Interviewer: The target is the divalent-cation tolerance protein CutA from Pleistophoridae, possibly just one domain of it. The binder is a nanobody of 114 residues, and both chains are numbered sequentially, so its numbers follow no antibody scheme.
Target sequence: MDFPIIIFTTFPNEKEADSILKTLLDKKLVACAQKTFQVESKYLWNGRVETDREVQTKMTTFHGYIPQIERVMSEMHSYDVYQFIVVKLDYVNEKYLKWMKEVIDSNKE
Starting binder: QVQLVETGGGLVQPGGSLRLSCTASGFTFSNYSMTWYRQAPGKQRELVAVIKADGIIKNYTDSVRGRFTISRDNTKNMVYLQMNSLKPEDTAVYYCNVPRPQSWGQGTQVTVSS

Backbone model:
């Protein structure tokens, strides 16, 4: 049985984020997404702490769509190593969950 | 220290071609994806093309697909943008970029006008 998830990822700018989110939404692979711009990311890279300004995105969907979403990400994301972190949702209120199912399944081929 | 230097910009008539080059130094070039961005006057900087580290996976913004080709030479630390069938709307400053950790070149001007 499929279950609801949140996917967290980051992008180098709003244009890339918008392009990829539009593709995912048009393909009905995610039900909705939120952008936070701009976040300051600190991370280890080649033994140093690097700092970048990024766009953080939270996407709400179902677990079964992960392979298709990863294909879009691998093709369109400009990073070689991009964040793709999945959180399983313990609870989603009934009306929202029904809405998620309706929008994702409405034009499934 | 990462350095990116773009060359090859210029004035060209509509329908013409230009080849942009970007020389990279200060990092292990073959491990990194490279991008071209452009910025027209009064507009936001926009992604033009991406080439992944292996040189195989490439992606383009819709407005240049089929006209522009991104390529790289990992032995020379170079990334290229071949621009064919140029249009006035391609007029912009073109930037070479390493997406992560983010670094930018100074840009090269491309002007397409009759």
Where on the target does the binder sit?

Designer: On a mixed surface. Strand residues Tyr43, Trp45, Glu50 and Glu54 supply aromatic rings and negative charge, and the loop from His77 to Asp80 lies alongside, with Asn13 at the edge. In the starting design, the binder's CDR3 residue Arg100 pairs with Glu54 and packs on Tyr43, Trp45 and Tyr79. Its CDR2 residue Lys52 hydrogen-bonds to the backbone of Ser74 and His77. Structures and binding verdicts alike are computed here; no experiment stands behind them.

Interviewer: Let's call the best design so far the incumbent, and try each step on it. First, CDR3. Is Gln102Arg harmful or helpful to the complex with the target?

Designer: Neither; it is predicted to be roughly neutral, so the starting design stays the incumbent. Gln102 only grazes the target's Pro12 and Asp52. Arg102 packs on Pro12 and hydrogen-bonds to the backbone of Pro12 and Arg53. The contacts don't explain why these additions bring no predicted gain.

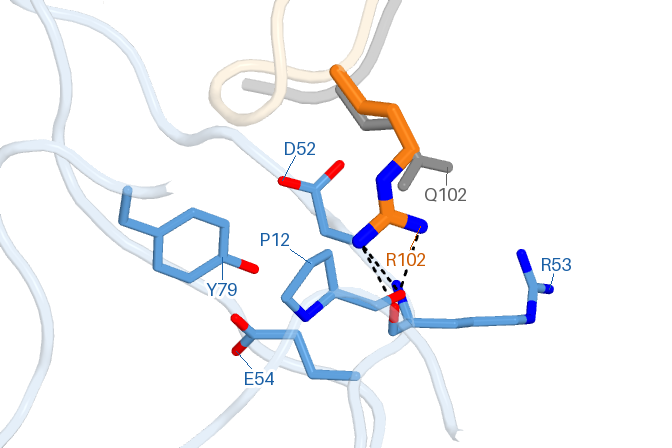
Close-up of Gln102Arg, with the old side chain in gray, the new one in orange, and the target's Pro12, Asp52, Arg53, Glu54 and Tyr79 in blue. Each close-up shows one of several predicted models, with close polar atoms joined by dashes; the text follows the consensus of the predictions, so the two can differ.

Interviewer: True or false: the Pro99Glu variant would outperform the incumbent in binding the target.

Designer: False; the model expects it to underperform, and the incumbent stands. Pro99, in CDR3, packs on the target's Ser78 and Tyr79. With Glu99 the model can't place the complex confidently, so there are no new contacts to read. One inference is that a charged side chain replaces a nonpolar one poorly in this version of the binder.

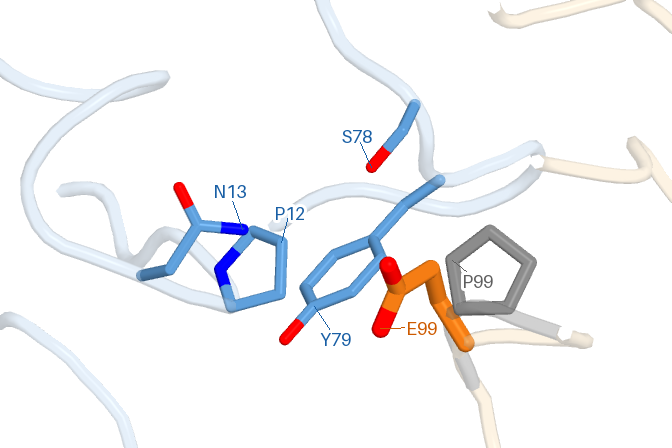
Close-up of Pro99Glu beside the target's Pro12, Asn13, Ser78 and Tyr79.

Interviewer: Now four mutations at once. Would you expect Ser33Asp+Ala53Glu+Asn59Tyr+Arg100Ile to help this binder engage the target?

Designer: No, it is predicted to hinder engagement, and the incumbent is kept. Ser33, in CDR1, hydrogen-bonds to Asp80, while Ala53 and Asn59, in CDR2, make only slight contact. Arg100 holds the salt bridge to Glu54. No reliable pose emerges for the variant. Isoleucine can't form that salt bridge, which may contribute, but four changes together leave the blame unassigned.

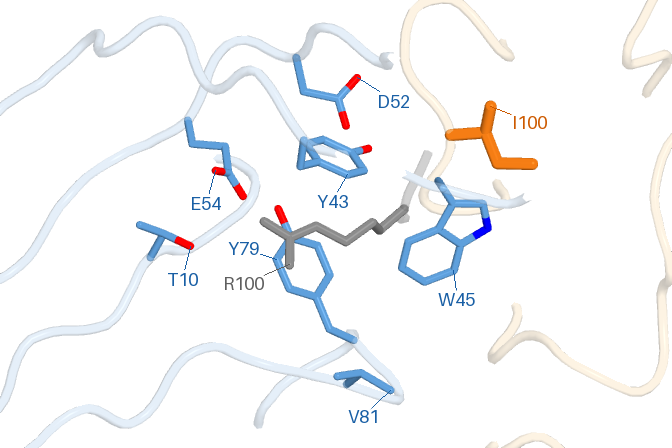
Arg100Ile laid onto the earlier design's pose, near the target's Thr10, Tyr43, Trp45, Asp52, Glu54, Tyr79 and Val81.

Interviewer: Is Tyr32Lys+Ser33Ala+Val50Phe+Gln102Arg likely to strengthen binding?

Designer: Yes, likely, by the prediction, and this variant becomes the incumbent. In CDR1, Lys32 gives up Tyr32's packing on Trp45 and its hydrogen bonds to Trp45 and Asn46, while Ala33 swaps hydrogen bonds to Asp80 for packing. In CDR2, Phe50 packs on Met76, His77 and Ser78, where Val50 reached only Ser78. Arg102 packs on Pro12 and Asp52 and hydrogen-bonds to Tyr79 and the backbone of Arg53. The larger ring at 50 may help, but this step can't separate the four.

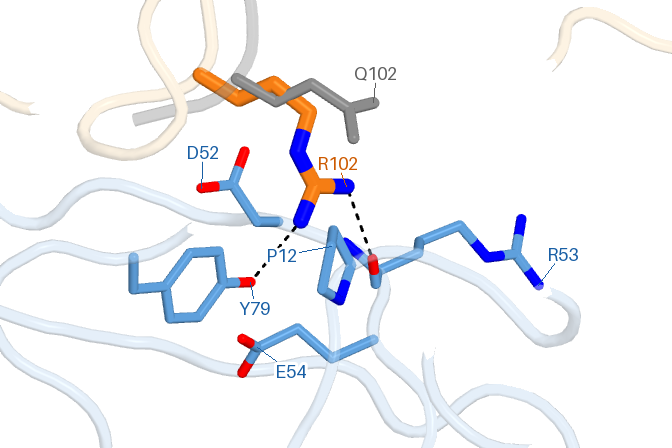
Close-up of Gln102Arg from the four-mutation variant, with the target's Pro12, Asp52, Arg53, Glu54 and Tyr79.

Interviewer: How does Lys32Tyr look for binding, putting the original residue back?

Designer: Unremarkable, with predicted binding unchanged, so Lys32 stays. Lys32 hardly meets the target's Trp45, whereas Tyr32 packs on it and hydrogen-bonds to it. Those regained contacts earn no predicted advantage, and nothing in the contacts says why.

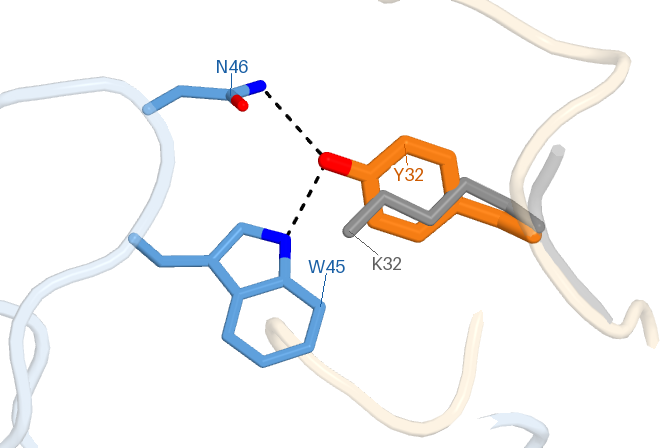
Close-up of Lys32Tyr beside the target's Trp45 and Asn46.

Interviewer: Is Phe50Arg+Asn59His+Pro99Val+Arg102Ser harmful or helpful to the complex with the target?

Designer: Harmful, and by a wide margin in the prediction; the incumbent holds. Phe50 covers Met76, His77 and Ser78, Asn59 hydrogen-bonds to the backbone of Glu75, and Pro99 packs on Tyr79. Arg102 reaches Pro12, Asp52, Arg53 and Tyr79. The model finds no trustworthy placement for the variant. Serine is too short to replace arginine's reach, a plausible factor, though the mutations aren't tested separately here.

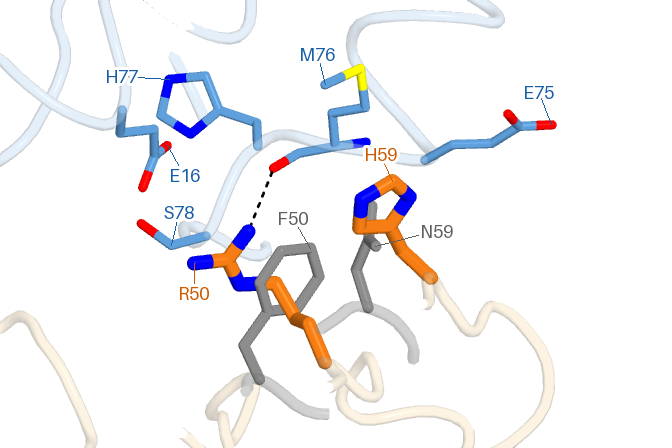
Close-up of Phe50Arg and Asn59His near the target's Glu16, Glu75, Met76, His77 and Ser78.

Interviewer: True or false: the Thr35Val variant would outperform the incumbent in binding the target.

Designer: True, it is predicted to outperform it, and Val35 is carried forward. Position 35 is in CDR1, and both threonine and valine do no more than brush the target's Ser78. Valine is the less polar of the two, but the contacts don't account for the gain.

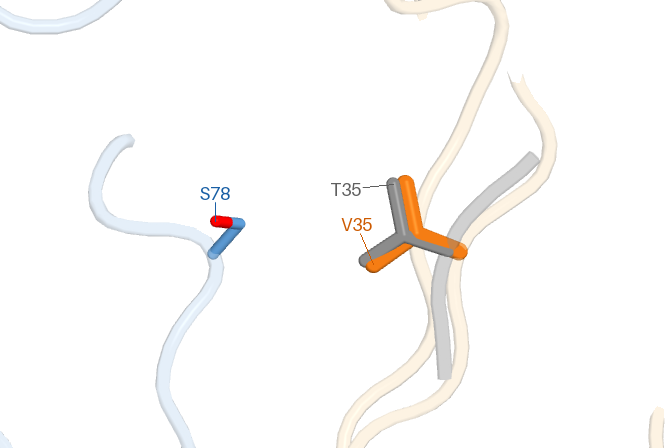
Close-up of Thr35Val beside the target's Ser78.

Interviewer: Would you expect Asn31Asp+Ala33Ser+Phe50Val+Arg102Gln to help this binder engage the target?

Designer: No, it is predicted to hinder engagement severely, and the incumbent remains. Asn31 lies at the fringe, near Asp80, and Ala33 packs on that same residue. Phe50 packs on Met76, His77 and Ser78; Arg102 packs on Pro12 and Asp52 and hydrogen-bonds to the backbone of Arg53. The variant's pose is too uncertain to interpret. The swap to glutamine removes a positive charge near Asp52, one possible cause among four changes.

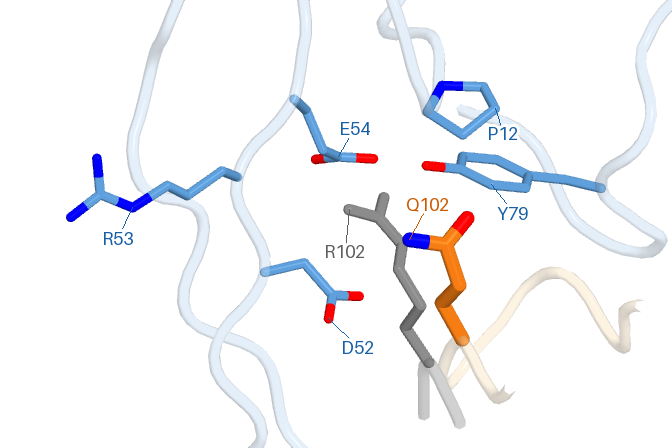
Close-up of Arg102Gln with the target's Pro12, Asp52, Arg53, Glu54 and Tyr79.

Interviewer: Take one of those alone. Is Phe50Val likely to strengthen binding?

Designer: No, it probably weakens it, according to the prediction, so Phe50 stays. Val50 still packs on the target's Ser78 but loses Met76 and His77. The simplest inference is size: valine is too small to cover all three.

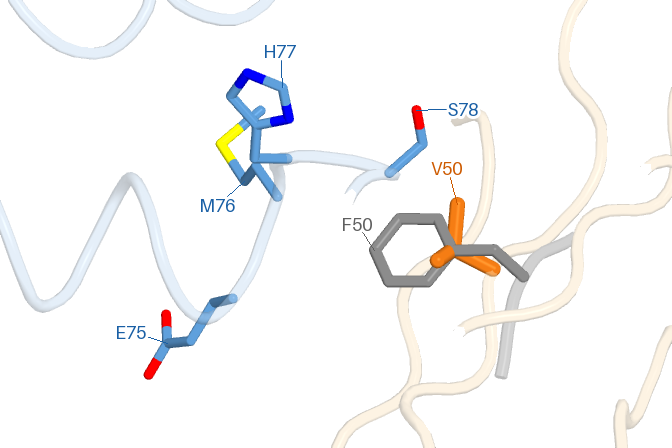
Close-up of Phe50Val near the target's Glu75, Met76, His77 and Ser78.

Interviewer: How does Ala33Ser+Phe50Val+Lys58Arg+Pro99Gly look for binding?

Designer: Poor; predicted binding deteriorates sharply, and the incumbent is unchanged. Ala33 packs on Asp80, Phe50 on its three neighbors and Pro99 on Tyr79, while Lys58, in CDR2, has no steady contact. The variant yields no dependable pose. Phe50Val is predicted to cost binding by itself, so it may well contribute; the shares of the others are unknown.

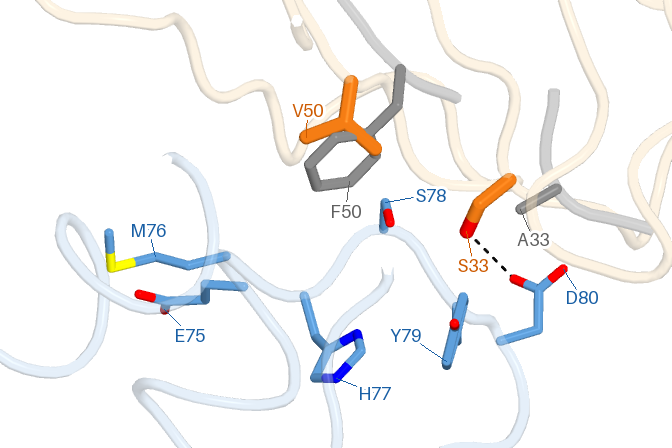
Close-up of Phe50Val and Ala33Ser, with the target's Glu75, Met76, His77, Ser78, Tyr79 and Asp80.

Interviewer: Is Arg100Phe harmful or helpful to the complex with the target?

Designer: Harmful, the model predicts, and Arg100 is kept. Arg100 forms a salt bridge with Glu54 and packs on Tyr79. Phe100 packs on Tyr43 and Tyr79 but has no charge to offer Glu54. Arg102 picks up a salt bridge there instead, yet that doesn't rescue the prediction. Losing a positive charge beside Glu54 is the likely reason.

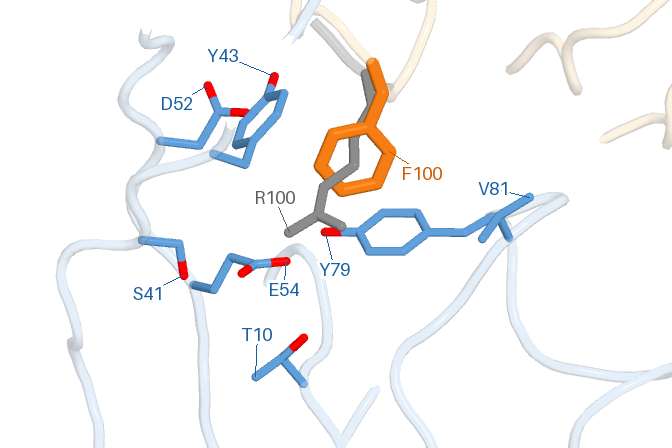
Close-up of Arg100Phe near the target's Thr10, Ser41, Tyr43, Asp52, Glu54, Tyr79 and Val81.

Interviewer: Pro99Glu again, now on the current incumbent. True or false: this variant would outperform it in binding the target.

Designer: True, it is predicted to outperform it, and Glu99 joins the incumbent. Pro99 packs on Tyr79; Glu99 packs on both Pro12 and Tyr79, though its negative charge sits close to the target's Asp52. Ala33 also gains packing on Tyr79, and Arg102 a hydrogen bond to the backbone of Pro12. The same mutation is predicted to hurt the starting design, which has Gln102. Arg102's positive charge may now offset the glutamate, but other positions differ too.

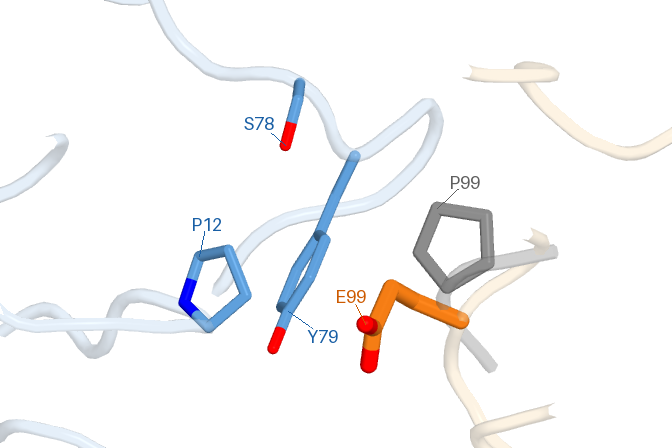
Close-up of Pro99Glu on the later design, with the target's Pro12, Ser78 and Tyr79.

Interviewer: With Glu99 in place, would you expect Phe50Val to help this binder engage the target?

Designer: No, it is expected to hinder engagement, and Phe50 remains. Val50 again keeps only Ser78 and drops Met76 and His77. Lys52 also loses packing on Asp80, and Asn59 its hydrogen bond to the backbone of Glu75. The smaller side chain again looks like the reason.

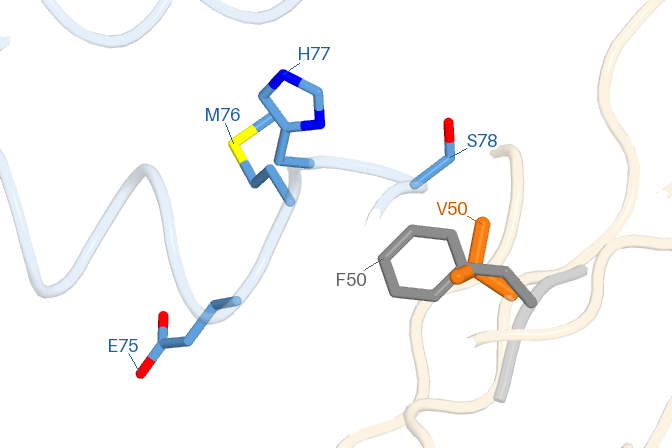
Close-up of Phe50Val on the later design, near the target's Glu75, Met76, His77 and Ser78.

Interviewer: Is Ala33Pro+Arg100Leu+Pro101Leu+Arg102Gly likely to strengthen binding?

Designer: No, it probably weakens it, and the predicted loss is large; the incumbent stays. Ala33 packs on Tyr79 and Asp80, and Pro101 on Trp45 and Glu50. Arg100 pairs with Glu54, while Arg102 hydrogen-bonds to the backbone of Pro12 and Arg53. No pose for the variant is convincing. Removing two positive charges from an acidic area probably matters, but the other two changes could as well.

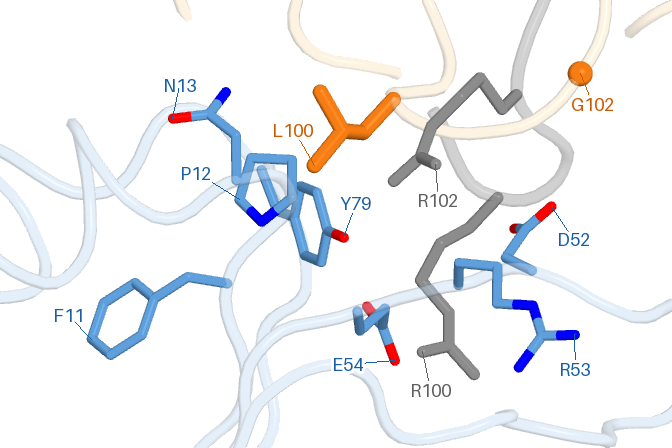
Arg100Leu and Arg102Gly laid onto the earlier design's pose, near the target's Phe11, Pro12, Asn13, Asp52, Arg53, Glu54 and Tyr79.

Interviewer: How does Arg100Trp look for binding?

Designer: Poor; predicted binding deteriorates, so Arg100 is retained. Trp100 packs on Tyr43, Glu54 and Tyr79 and even hydrogen-bonds to Glu54, but the salt bridge is gone. Glu99 also loses its packing on Pro12. As with phenylalanine, a neutral aromatic seems a poor substitute for positive charge here.

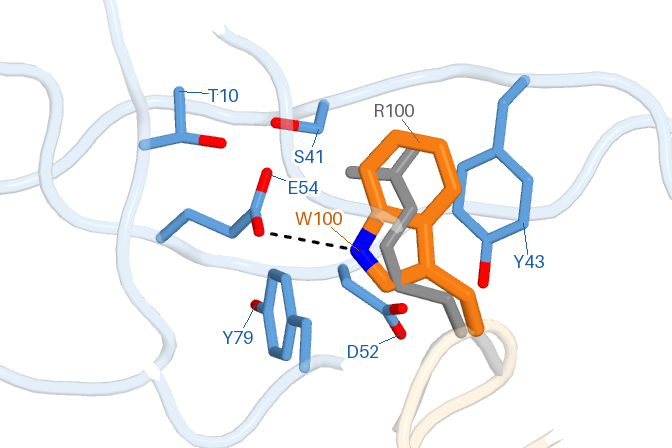
Close-up of Arg100Trp with the target's Thr10, Ser41, Tyr43, Asp52, Glu54 and Tyr79.

Interviewer: Is Arg102Lys harmful or helpful to the complex with the target?

Designer: Harmful, and the predicted drop is large; Arg102 stays. Its side chain hydrogen-bonds to the backbone of Pro12 and Arg53. Lys102 loses both, leaving a hydrogen bond from its own backbone to Asp52. Lysine keeps the positive charge, so charge alone doesn't seem to be enough; arginine's larger hydrogen-bonding group probably matters.

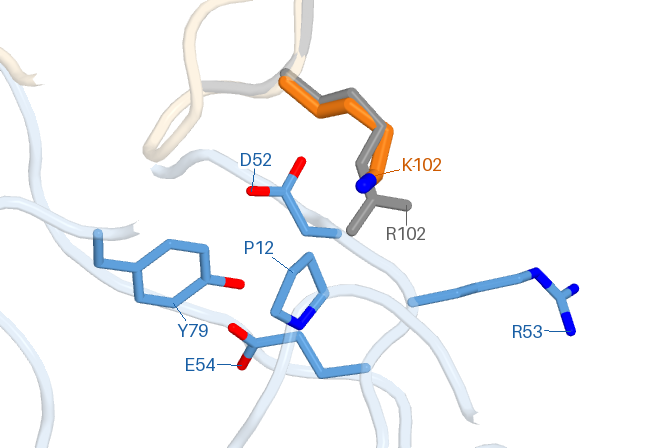
Close-up of Arg102Lys near the target's Pro12, Asp52, Arg53, Glu54 and Tyr79.

Interviewer: True or false: the Lys32Tyr variant would outperform the incumbent in binding the target.

Designer: False; it is predicted to underperform, and Lys32 is kept. Tyr32 again gains packing and a hydrogen bond at Trp45, but Ala33 and Lys52 both lose packing on Tyr79. The swap is predicted to be neutral before Glu99 arrives. Perhaps lysine's positive charge counts for more beside that added negative one, though the contacts don't prove it.

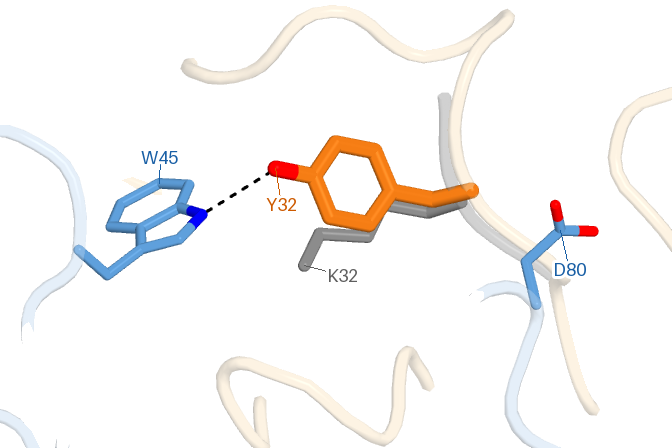
Close-up of Lys32Tyr on the later design, with the target's Trp45 and Asp80.

Interviewer: So which design finishes on top?

Designer: The one that takes in Pro99Glu at its second appearance. Relative to the start it carries Tyr32Lys+Ser33Ala+Thr35Val+Val50Phe+Pro99Glu+Gln102Arg. It is predicted to bind far better than the start, with moderate confidence in the modelled interface.
Final binder: QVQLVETGGGLVQPGGSLRLSCTASGFTFSNKAMVWYRQAPGKQRELVAFIKADGIIKNYTDSVRGRFTISRDNTKNMVYLQMNSLKPEDTAVYYCNVERPRSWGQGTQVTVSS

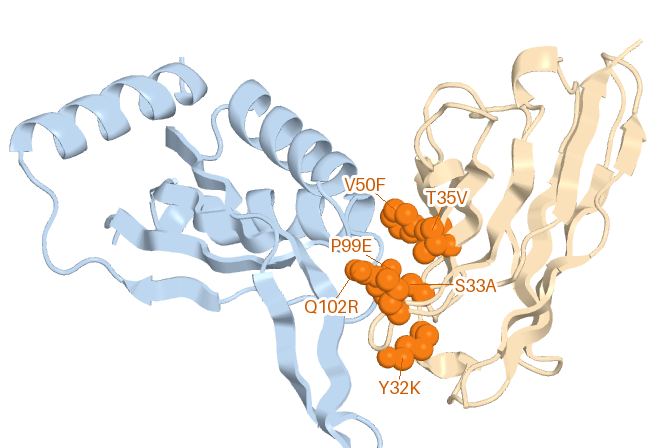
The whole final complex, with the target in pale blue, the binder in pale orange, and the side chains that differ from the start as orange spheres.

Interviewer: What does this target want from a binder?

Designer: The predictions favor a large aromatic at 50, over Met76, His77 and Ser78; valine there is predicted to be worse on two backgrounds. They favor arginine at 100, facing Glu54, over phenylalanine or tryptophan. At 102 they favor arginine over lysine in the final design, although arginine for glutamine alone gains nothing at the start.

Other preferences depend on context. Glutamate at 99 is favored only in the later design, and lysine at 32 beats tyrosine only once Glu99 is there. Valine at 35 is favored without a visible contact reason. Lys52, Asn59 and Pro101 also appear to carry contacts, but Lys52 is never varied and the other two change only in groups, as does Ala33, so their individual worth is open.

What to avoid, on these predictions, is shrinking residue 50, giving up the positive charge at 100, or treating lysine as equal to arginine at 102. It also pays to retest a mutation after its surroundings change, as position 99 shows.